Scientist: The target is a bacterial cupin domain protein: MKNLYTPPRPEPIDEFIEVLAGSGRTRVERIISRGQASPEGFWYDQDEHEFVAVLQGAARLRLQAPDEEVVLGPGDHLTIHAHRRHRVEWTSPDEPTIWLAVFYADASD

The starting nanobody is: ELQLVESGGGLVQAGGSLTVSCAASGFTLSNYNNGWSRQAPGKERELVAAISRKGFTYYADTVKGRFTISRDNAKNTLYLQMNSLKPEDTAMYYCAARRSPRFVDSAYSYEYWGQGTQVTVSG

The predicted pose of the binder on its target:
């Protein structure tokens, strides 16, 4: 039994990403940010759908088509469908932000 | 099984150039974010260059304009071209890959690592 709120030891100084589970075209990750954000000019354009939740901390996302700013605190979540462009504009530098992300594909074979 | 094997390190004089490469087996590099990190004795590991699954490139300020990351999908190989090398570029250089689409403006964790190739800049 593991706990999503328990940080890795020793605590990394950079953004931490851990694969928790996966099968086929699905993977589940824990992400711990400490003020990191998308590099200037970078936008995600993923082949996967992504369900993402913030369990702790704070983050701000920007999405396109339509243009949308999403502020996430503990318990907030959204699904970003494949190819919807988005970026992480900000994560709190004052506390760890713990994300739970599920990447998945359409069910059709 | 998934493997990353670096090669091309060596001794080079300051001001010189060197290309290091990283051959992947057991998986397709372009389905992953790829990067080059380095670690000098007594220093923390530093991400020097990264390339996203879609080809977006990132460079650390300390190497911007001197280093070029590239990926040859046909050869399943990642490259780092290093020009205008300085003694402070001396380090063990590691190739890395990560399936997660996560791509940030600093060093970050990777799932798969090579054993590294030593680059030593004298001079």
């Amino acid at each position: 039994m593991k706990n999503l709120y328990t940080p890795p030891r020793p605590e990394p100084i950079d953004e931490f990403i851990e694969v928790l589970a996966g099968s086929g075209r699905t993977r589940v990750e824990r992400i711990i940010s400490r003020g990191q954000a998308s590099p200037e000019g970078f936008w995600y354009d993923q082949d996967e759908h992504e369900f993402v939740a913030v369990l702790q901390g704070a983050a701000r996302l920007r999405l396109q088509a339509p243009d949308e700013e999403v502020v996430l605190g503990p318990g907030d979540h959204l699904t970003i469908h494949a190819h919807r462009r988005h970026r992480v504009e900000w994560t709190s530098p004052d506390e760890p932000t713990i994300w739970l992300a599920v990447f998945y594909a359409d069910a059709s074979d | 099984e998934l493997q990353l094997v670096e090669s091309g390190g060596g001794l080079v004089q300051a001001g010189g150039s060197l290309t290091v490469s990283c051959a992947a087996s057991g998986f397709t590099l372009s389905n992953y974010n790829n990067g080059w990190s380095r670690q000098a004795p007594g220093k923390e590991r530093e991400l020097v260059a990264a390339i996203s699954r879609k080809g977006f490139t990132y460079y650390a300020d300390t190497v911007k304009g001197r280093f070029t990351i590239s990926r040859d999908n046909a050869k399943n190989t990642l490259y780092l071209q290093m020009n205008s090398l300085k003694p402070e570029d001396t380090a063990m250089y590691y190739c890395a890959a990560r399936r997660s689409p996560r791509f940030v403006d600093s060093a970050y964790s990777y799932e798969y690592w090579g054993q590294g190739t030593q680059v030593t800049v004298s001079g």

Colleague: All the structures and binding outcomes here are predicted, not measured.

Scientist: Numbering sequentially along each chain, what does R99L do in the binder's CDR3?

Colleague: Arg99 rests against the target's Arg27, despite their like charges. The change is predicted to diminish binding. No reliable pose emerges, so it is unclear why removing an apparent repulsion doesn't help.

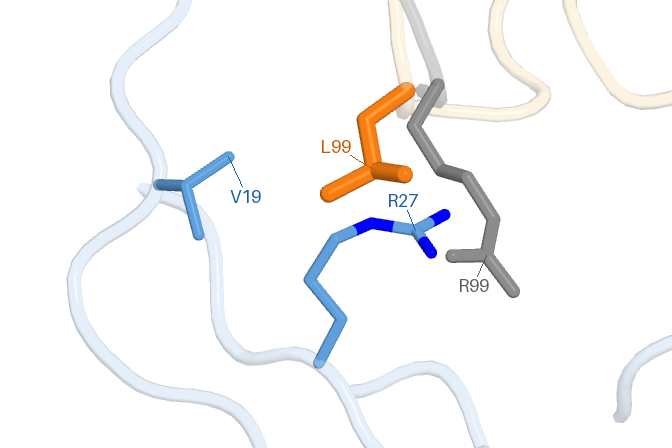
R99L beside target Val19 and Arg27, with the old side chain gray, the new one orange and target residues blue. In every panel, a dashed line is a polar contact in that particular model; the text goes by what most predictions agree on, which may be fewer bonds.

Scientist: What about R102G/Y108G, also in CDR3?

Colleague: Arg102 lies against the target's Ile17, Ile31 and Trp99, forms a salt bridge with Glu15 and hydrogen-bonds to Ser33. Tyr108 only grazes target Asp14 and Glu15. The predicted effect is strongly negative, with no dependable pose. Losing arginine's contacts is a plausible cause, but either glycine could also loosen the loop.

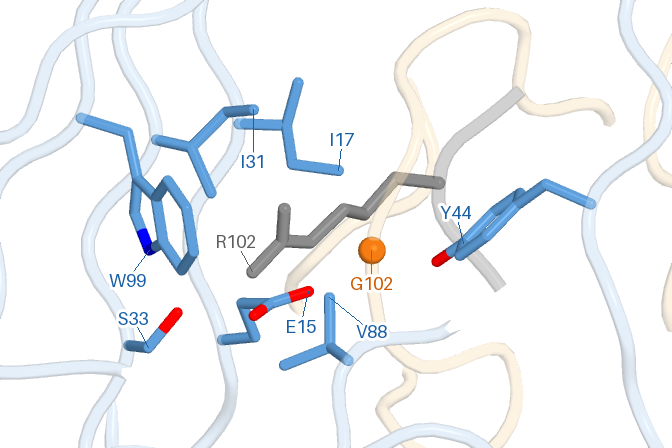
R102G among target Glu15, Ile17, Ile31, Ser33 and Trp99.

Scientist: And S100I, in the same loop?

Colleague: Ser100 hydrogen-bonds to the target's Glu29. Isoleucine is predicted to diminish binding sharply. Its placement is uncertain, but a branched hydrocarbon probably fits poorly where a small hydroxyl meets a carboxylate.

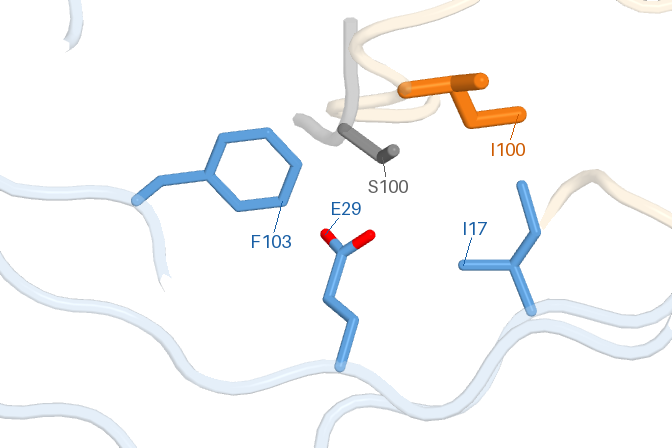
S100I near target Ile17, Glu29 and Phe103.

Scientist: How does K54R fare in CDR2?

Colleague: Lys54 makes a salt bridge with the target's Asp47. The predicted effect is negative. Arginine keeps the positive charge, and without a trustworthy pose the loss goes unexplained.

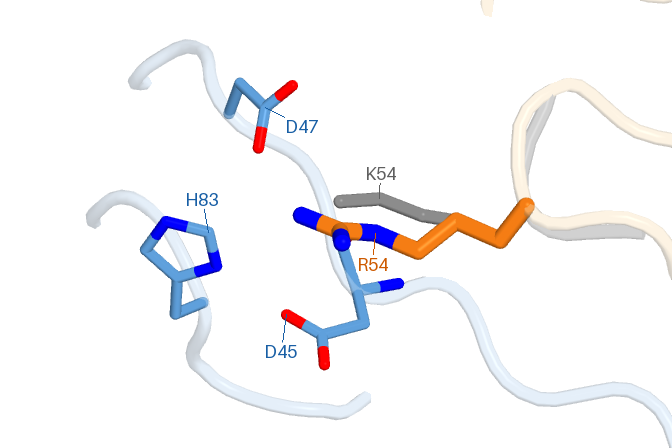
K54R near target Asp45, Asp47 and His83.

Scientist: What happens with K54G/R99L?

Colleague: This replaces both the lysine paired with target Asp47 and the arginine beside target Arg27. The variant is predicted to diminish binding and has no clear pose. Losing the salt bridge may contribute, though R99L is unfavorable even alone.

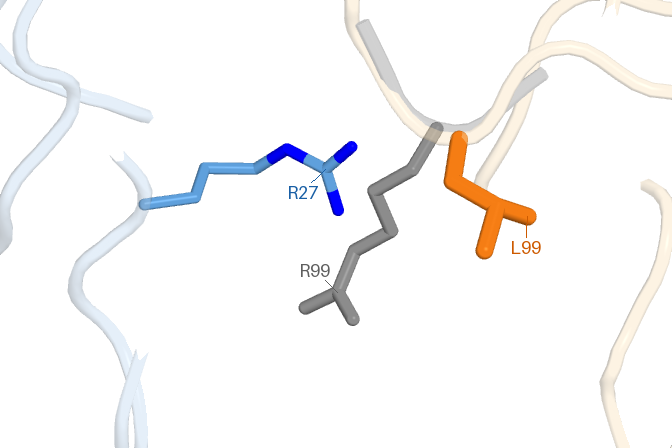
R99L beside target Arg27.

Scientist: Back in CDR3, what about S109R?

Colleague: Ser109 sits just within reach of the target's Glu15, Phe16 and Ile17. The predicted effect is large and negative. The complex is uncertain, but arginine may be too long to fit beside that target strand.

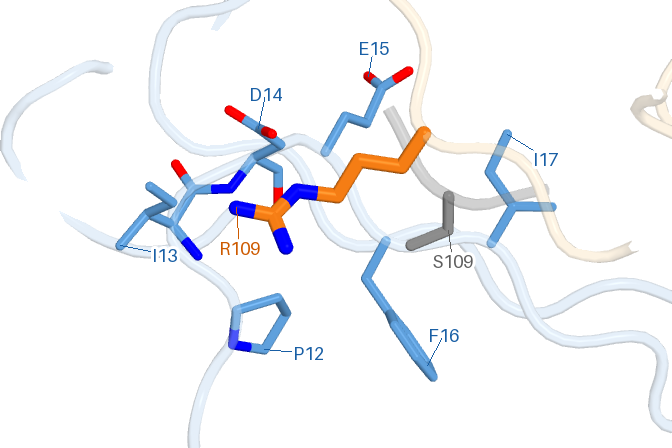
S109R alongside target residues Pro12 through Ile17.

Scientist: And P101Y?

Colleague: Pro101, in CDR3, nestles against the target's Gln46 and Phe103. Tyrosine is predicted to diminish binding. With no reliable pose, I can only infer that proline's compact ring and restricted backbone suit this spot.

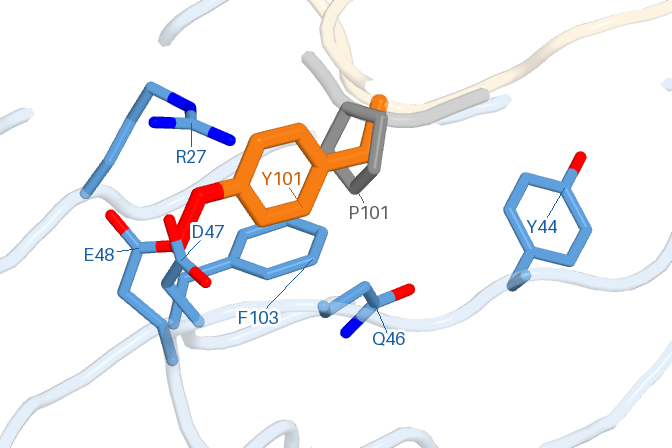
P101Y with target Tyr44, Gln46, Glu48 and Phe103.

Scientist: What does S106A/S109N do to CDR3?

Colleague: Both serines make only glancing contact with the target, Ser106 at Gln36 and Ser109 along Glu15 to Ile17. The pair is predicted to boost binding and becomes the baseline. Ala106 stays peripheral, while Asn109 meets target Phe16 and hydrogen-bonds to the backbone of Ile17. An amide suits an exposed strand edge, which may explain the gain, though neither change appears alone.

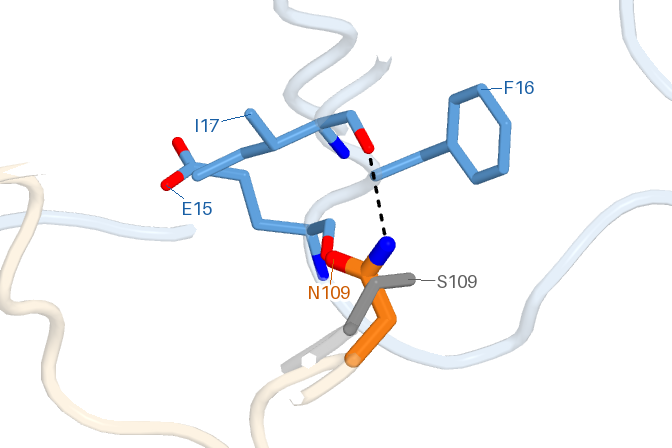
S109N beside target Glu15, Phe16 and Ile17.

Scientist: How does R99L behave on this baseline?

Colleague: Arg99 is still close to the target's Arg27. Here the predicted effect is strongly negative, again without a credible pose. The contacts don't explain it; perhaps arginine supports the shape of CDR3.

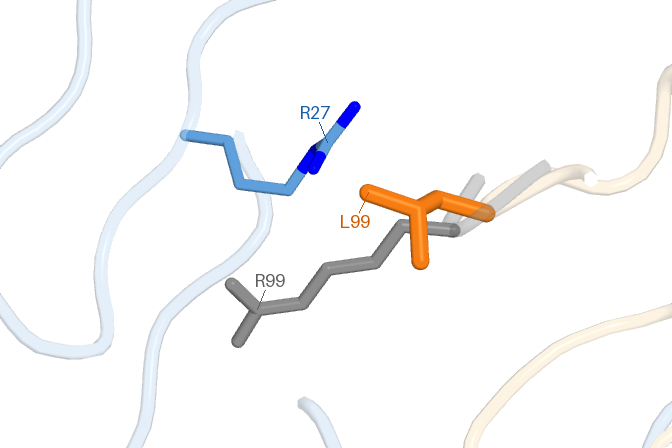
R99L next to target Arg27.

Scientist: What about F103E in the binder?

Colleague: The binder's Phe103, in CDR3, presses against target Pro39 and Phe42, and its backbone hydrogen-bonds to Tyr44. Glutamate is predicted to diminish binding greatly. The pose is unresolved, but a charged group is probably a poor partner for those nonpolar rings.

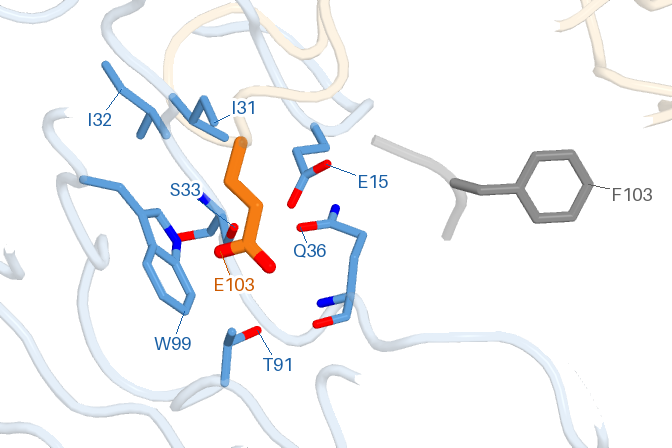
F103E with target Glu15, Ile31, Ser33, Gln36 and Trp99.

Scientist: And N109R?

Colleague: Asn109 touches the target's Phe16 and bonds to its Ile17 backbone. The predicted effect is sharply negative, leaving no dependable pose. As with S109R, a long side chain may not fit so near the target backbone.

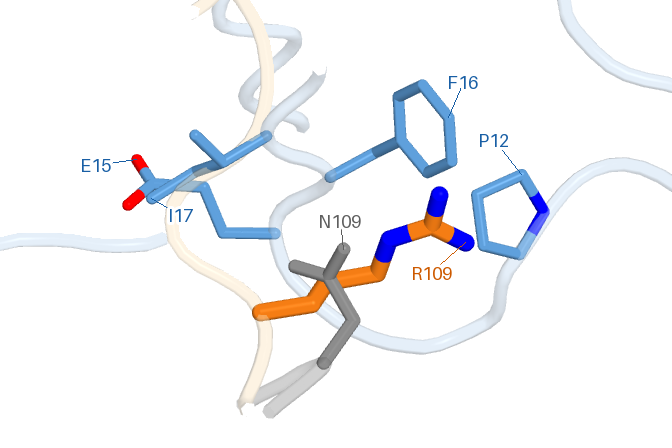
N109R near target Pro12, Glu15, Phe16 and Ile17.

Scientist: What does the charge reversal D105R do?

Colleague: Asp105, in CDR3, lies against the target's Ala37 and Pro39 and hydrogen-bonds to the Ala37 backbone. The change is predicted to boost binding and joins the baseline. Arg105 still touches Pro39 and bonds to Ala37, though no longer backbone to backbone, and reaches target Asp14, whose negative charge may favor it.

The gain could also arise elsewhere. Binder Arg98 now pairs with target Glu29 while nearing Arg27, and binder Phe103 leans on target Tyr44. Meanwhile, binder Tyr58 and Arg102 lose their packing against target Pro39 and Glu15, respectively.

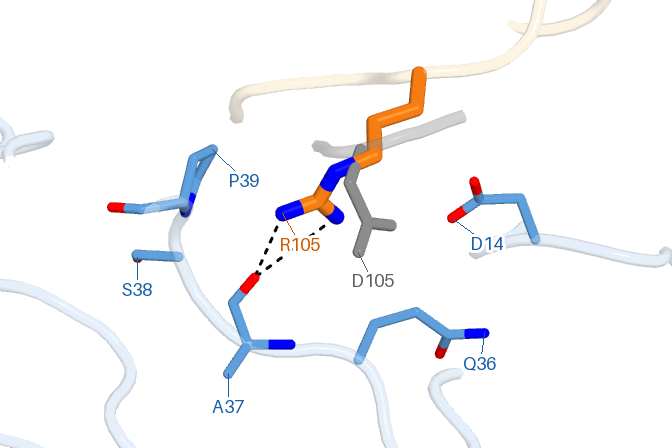
D105R with target Asp14, Ala37 and Pro39.

Scientist: How about Y108R?

Colleague: In this baseline, Tyr108 rests on the target's Pro12 and Phe16 and hydrogen-bonds to the backbone of Asp14 and Glu15. The predicted effect is strongly negative. Arg108 retains only the Phe16 contact, and binder Asn109 loses its bond to target Ile17. Tyrosine seems to supply both a packing surface and a well-placed hydroxyl.

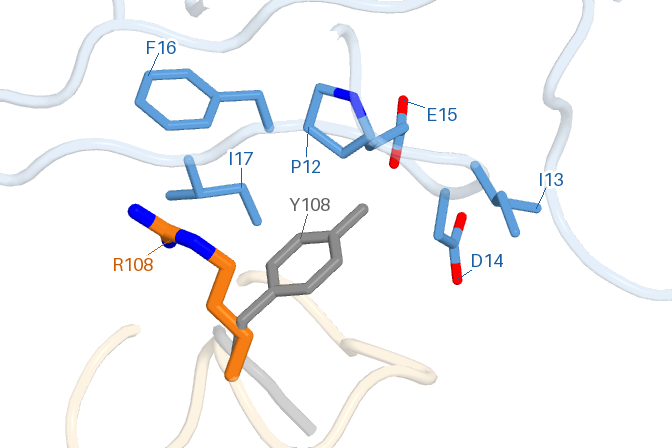
Y108R alongside target residues Pro12 through Ile17.

Scientist: And F103V?

Colleague: Binder Phe103 now contacts target Pro39, Phe42 and Tyr44, keeping its backbone bond to the last. Valine is predicted to diminish binding substantially, with no settled pose. Since both glutamate and valine fare badly, the ring's size and shape probably matter beyond hydrophobicity.

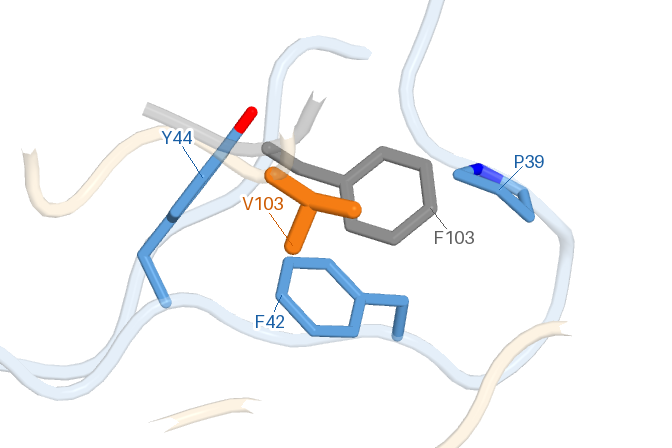
F103V near target Pro39, Phe42 and Tyr44.

Scientist: What comes of S52G/N109Y?

Colleague: Ser52, in CDR2, just brushes the target's Phe42. Asn109 lies against target Ile17 and bonds to the backbone of Glu15 and Ile17. The predicted effect is large and negative, and the pose unreliable. Excess bulk at 109 would agree with the arginine variants, but the glycine may contribute.

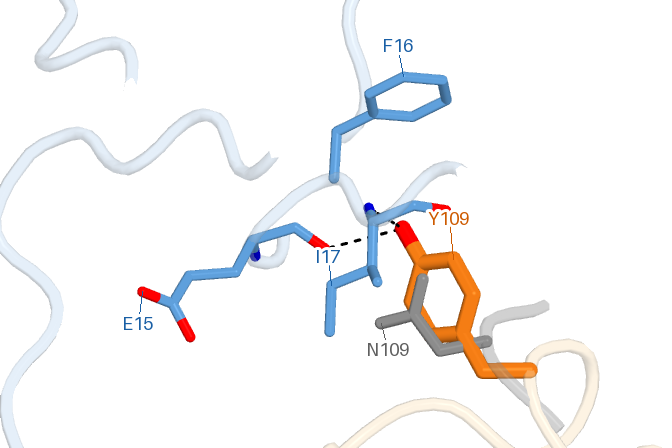
N109Y beside target Glu15, Phe16 and Ile17.

Scientist: What about Y108H?

Colleague: Tyr108 still spans target Pro12 and Phe16, bonding to the Asp14 and Glu15 backbone. Histidine is predicted to diminish binding. It keeps the Pro12 contact and Glu15 bond but loses the others, while binder Ala106 meets target Asp14. The smaller ring seems a partial substitute, costing less than arginine.

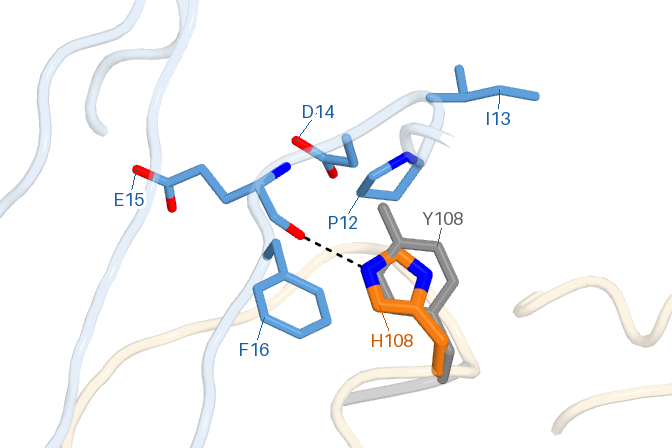
Y108H alongside target residues Pro12 through Phe16.

Scientist: And V104S, in CDR3?

Colleague: Val104 hardly reaches the target's Ile17 in this baseline. The predicted effect is positive, so the change is kept. Ser104 is equally peripheral, and binder Phe103 loses its contacts with target Pro39 and Tyr44, including the backbone bond. The contacts don't explain the gain, though a polar side chain may suit an exposed position.

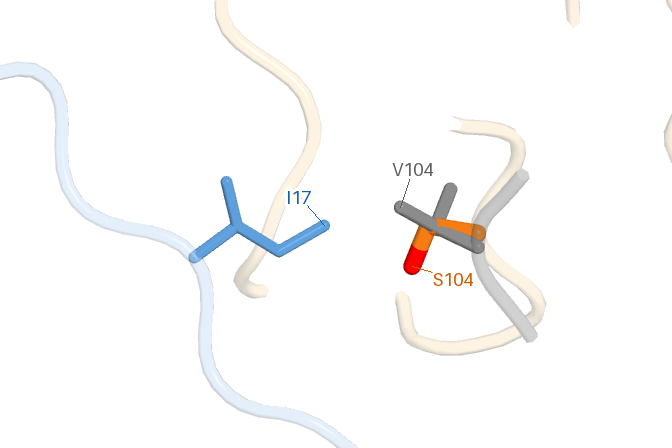
V104S near target Ile17.

Scientist: How does R98T fare?

Colleague: Arg98, early in CDR3, touches target Ile17 and forms a salt bridge with Glu29, but sits near the positive Arg27. Threonine is predicted to boost binding and enters the baseline. It only skims Arg27. Binder Phe103 regains its backbone bond to target Tyr44, while binder Ser100 and Pro101 lose packing against target Arg27 and Glu48, respectively. Relief from repulsion may outweigh the lost salt bridge.

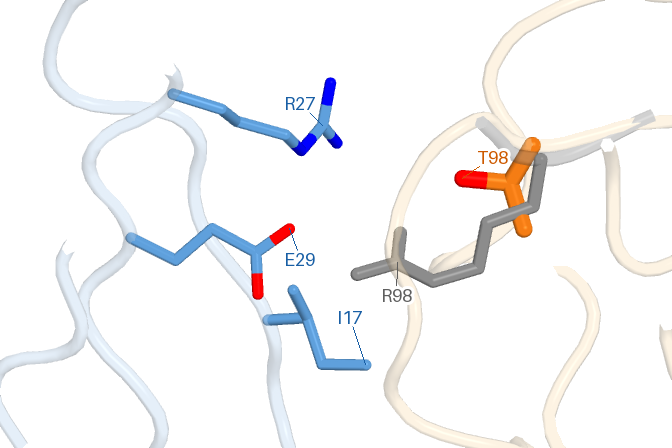
R98T with target Ile17, Arg27 and Glu29.

Scientist: What about K54G/Y108R?

Colleague: Lys54 now rests against target Asp45, and Tyr108 retains its contacts with target Pro12, Asp14, Glu15 and Phe16. The predicted effect is negative. Gly54 has no consistent partner, and Arg108 touches only Phe16. Losing tyrosine probably contributes, given Y108R earlier, but the baselines differ, so glycine's share is unknown.

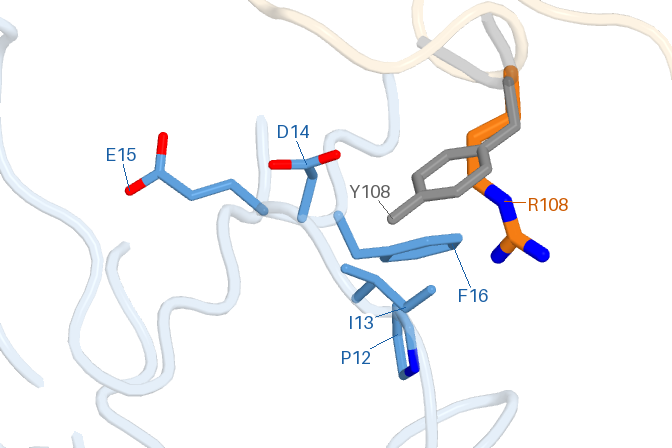
Y108R beside target residues Pro12 through Phe16.

Scientist: Which design is best overall?

Colleague: The baseline carrying R98T/V104S/D105R/S106A/S109N. Together these changes are predicted to boost binding greatly over the start, with a confidently modelled interface. Its sequence is: ELQLVESGGGLVQAGGSLTVSCAASGFTLSNYNNGWSRQAPGKERELVAAISRKGFTYYADTVKGRFTISRDNAKNTLYLQMNSLKPEDTAMYYCAATRSPRFSRAAYNYEYWGQGTQVTVSG

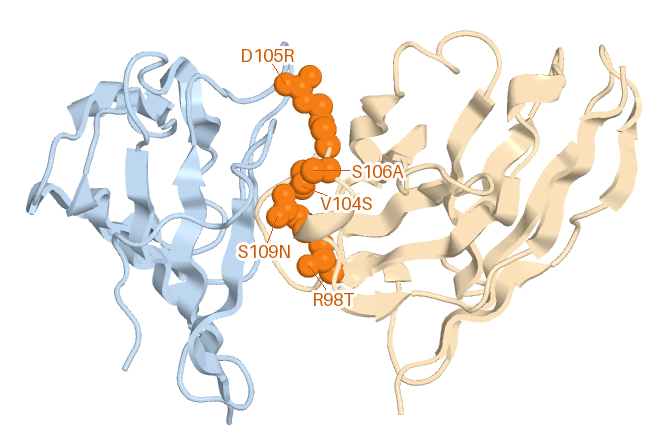
The final complex, with the target pale blue, the binder pale orange and side chains that differ from the start as orange spheres.

Scientist: So what does this target want from a binder?

Colleague: The predictions favor an interface carried mainly by CDR3. That means a small hydroxyl at 100 for target Glu29, proline at 101 against target Gln46 and Phe103, and an aromatic ring at 103 against target Phe42. Arg102 pairs with target Glu15 and covers Ile17 and Ile31, though no variant isolates its contribution. Along the target's Pro12 to Ile17 stretch, Tyr108 and Asn109 combine packing with hydrogen bonds to the backbone.

Around that core, the predictions favor lysine at 54, arginine at 99 and 105, and small polar residues at 98 and 104. Binder Arg53 and Glu111 make modelled salt bridges with target Glu48 and Arg27, but neither is varied. The changes to avoid are those that add bulk at 100, 101 or 109, remove the rings at 103 or 108, or put leucine at 99 merely because a like charge sits nearby.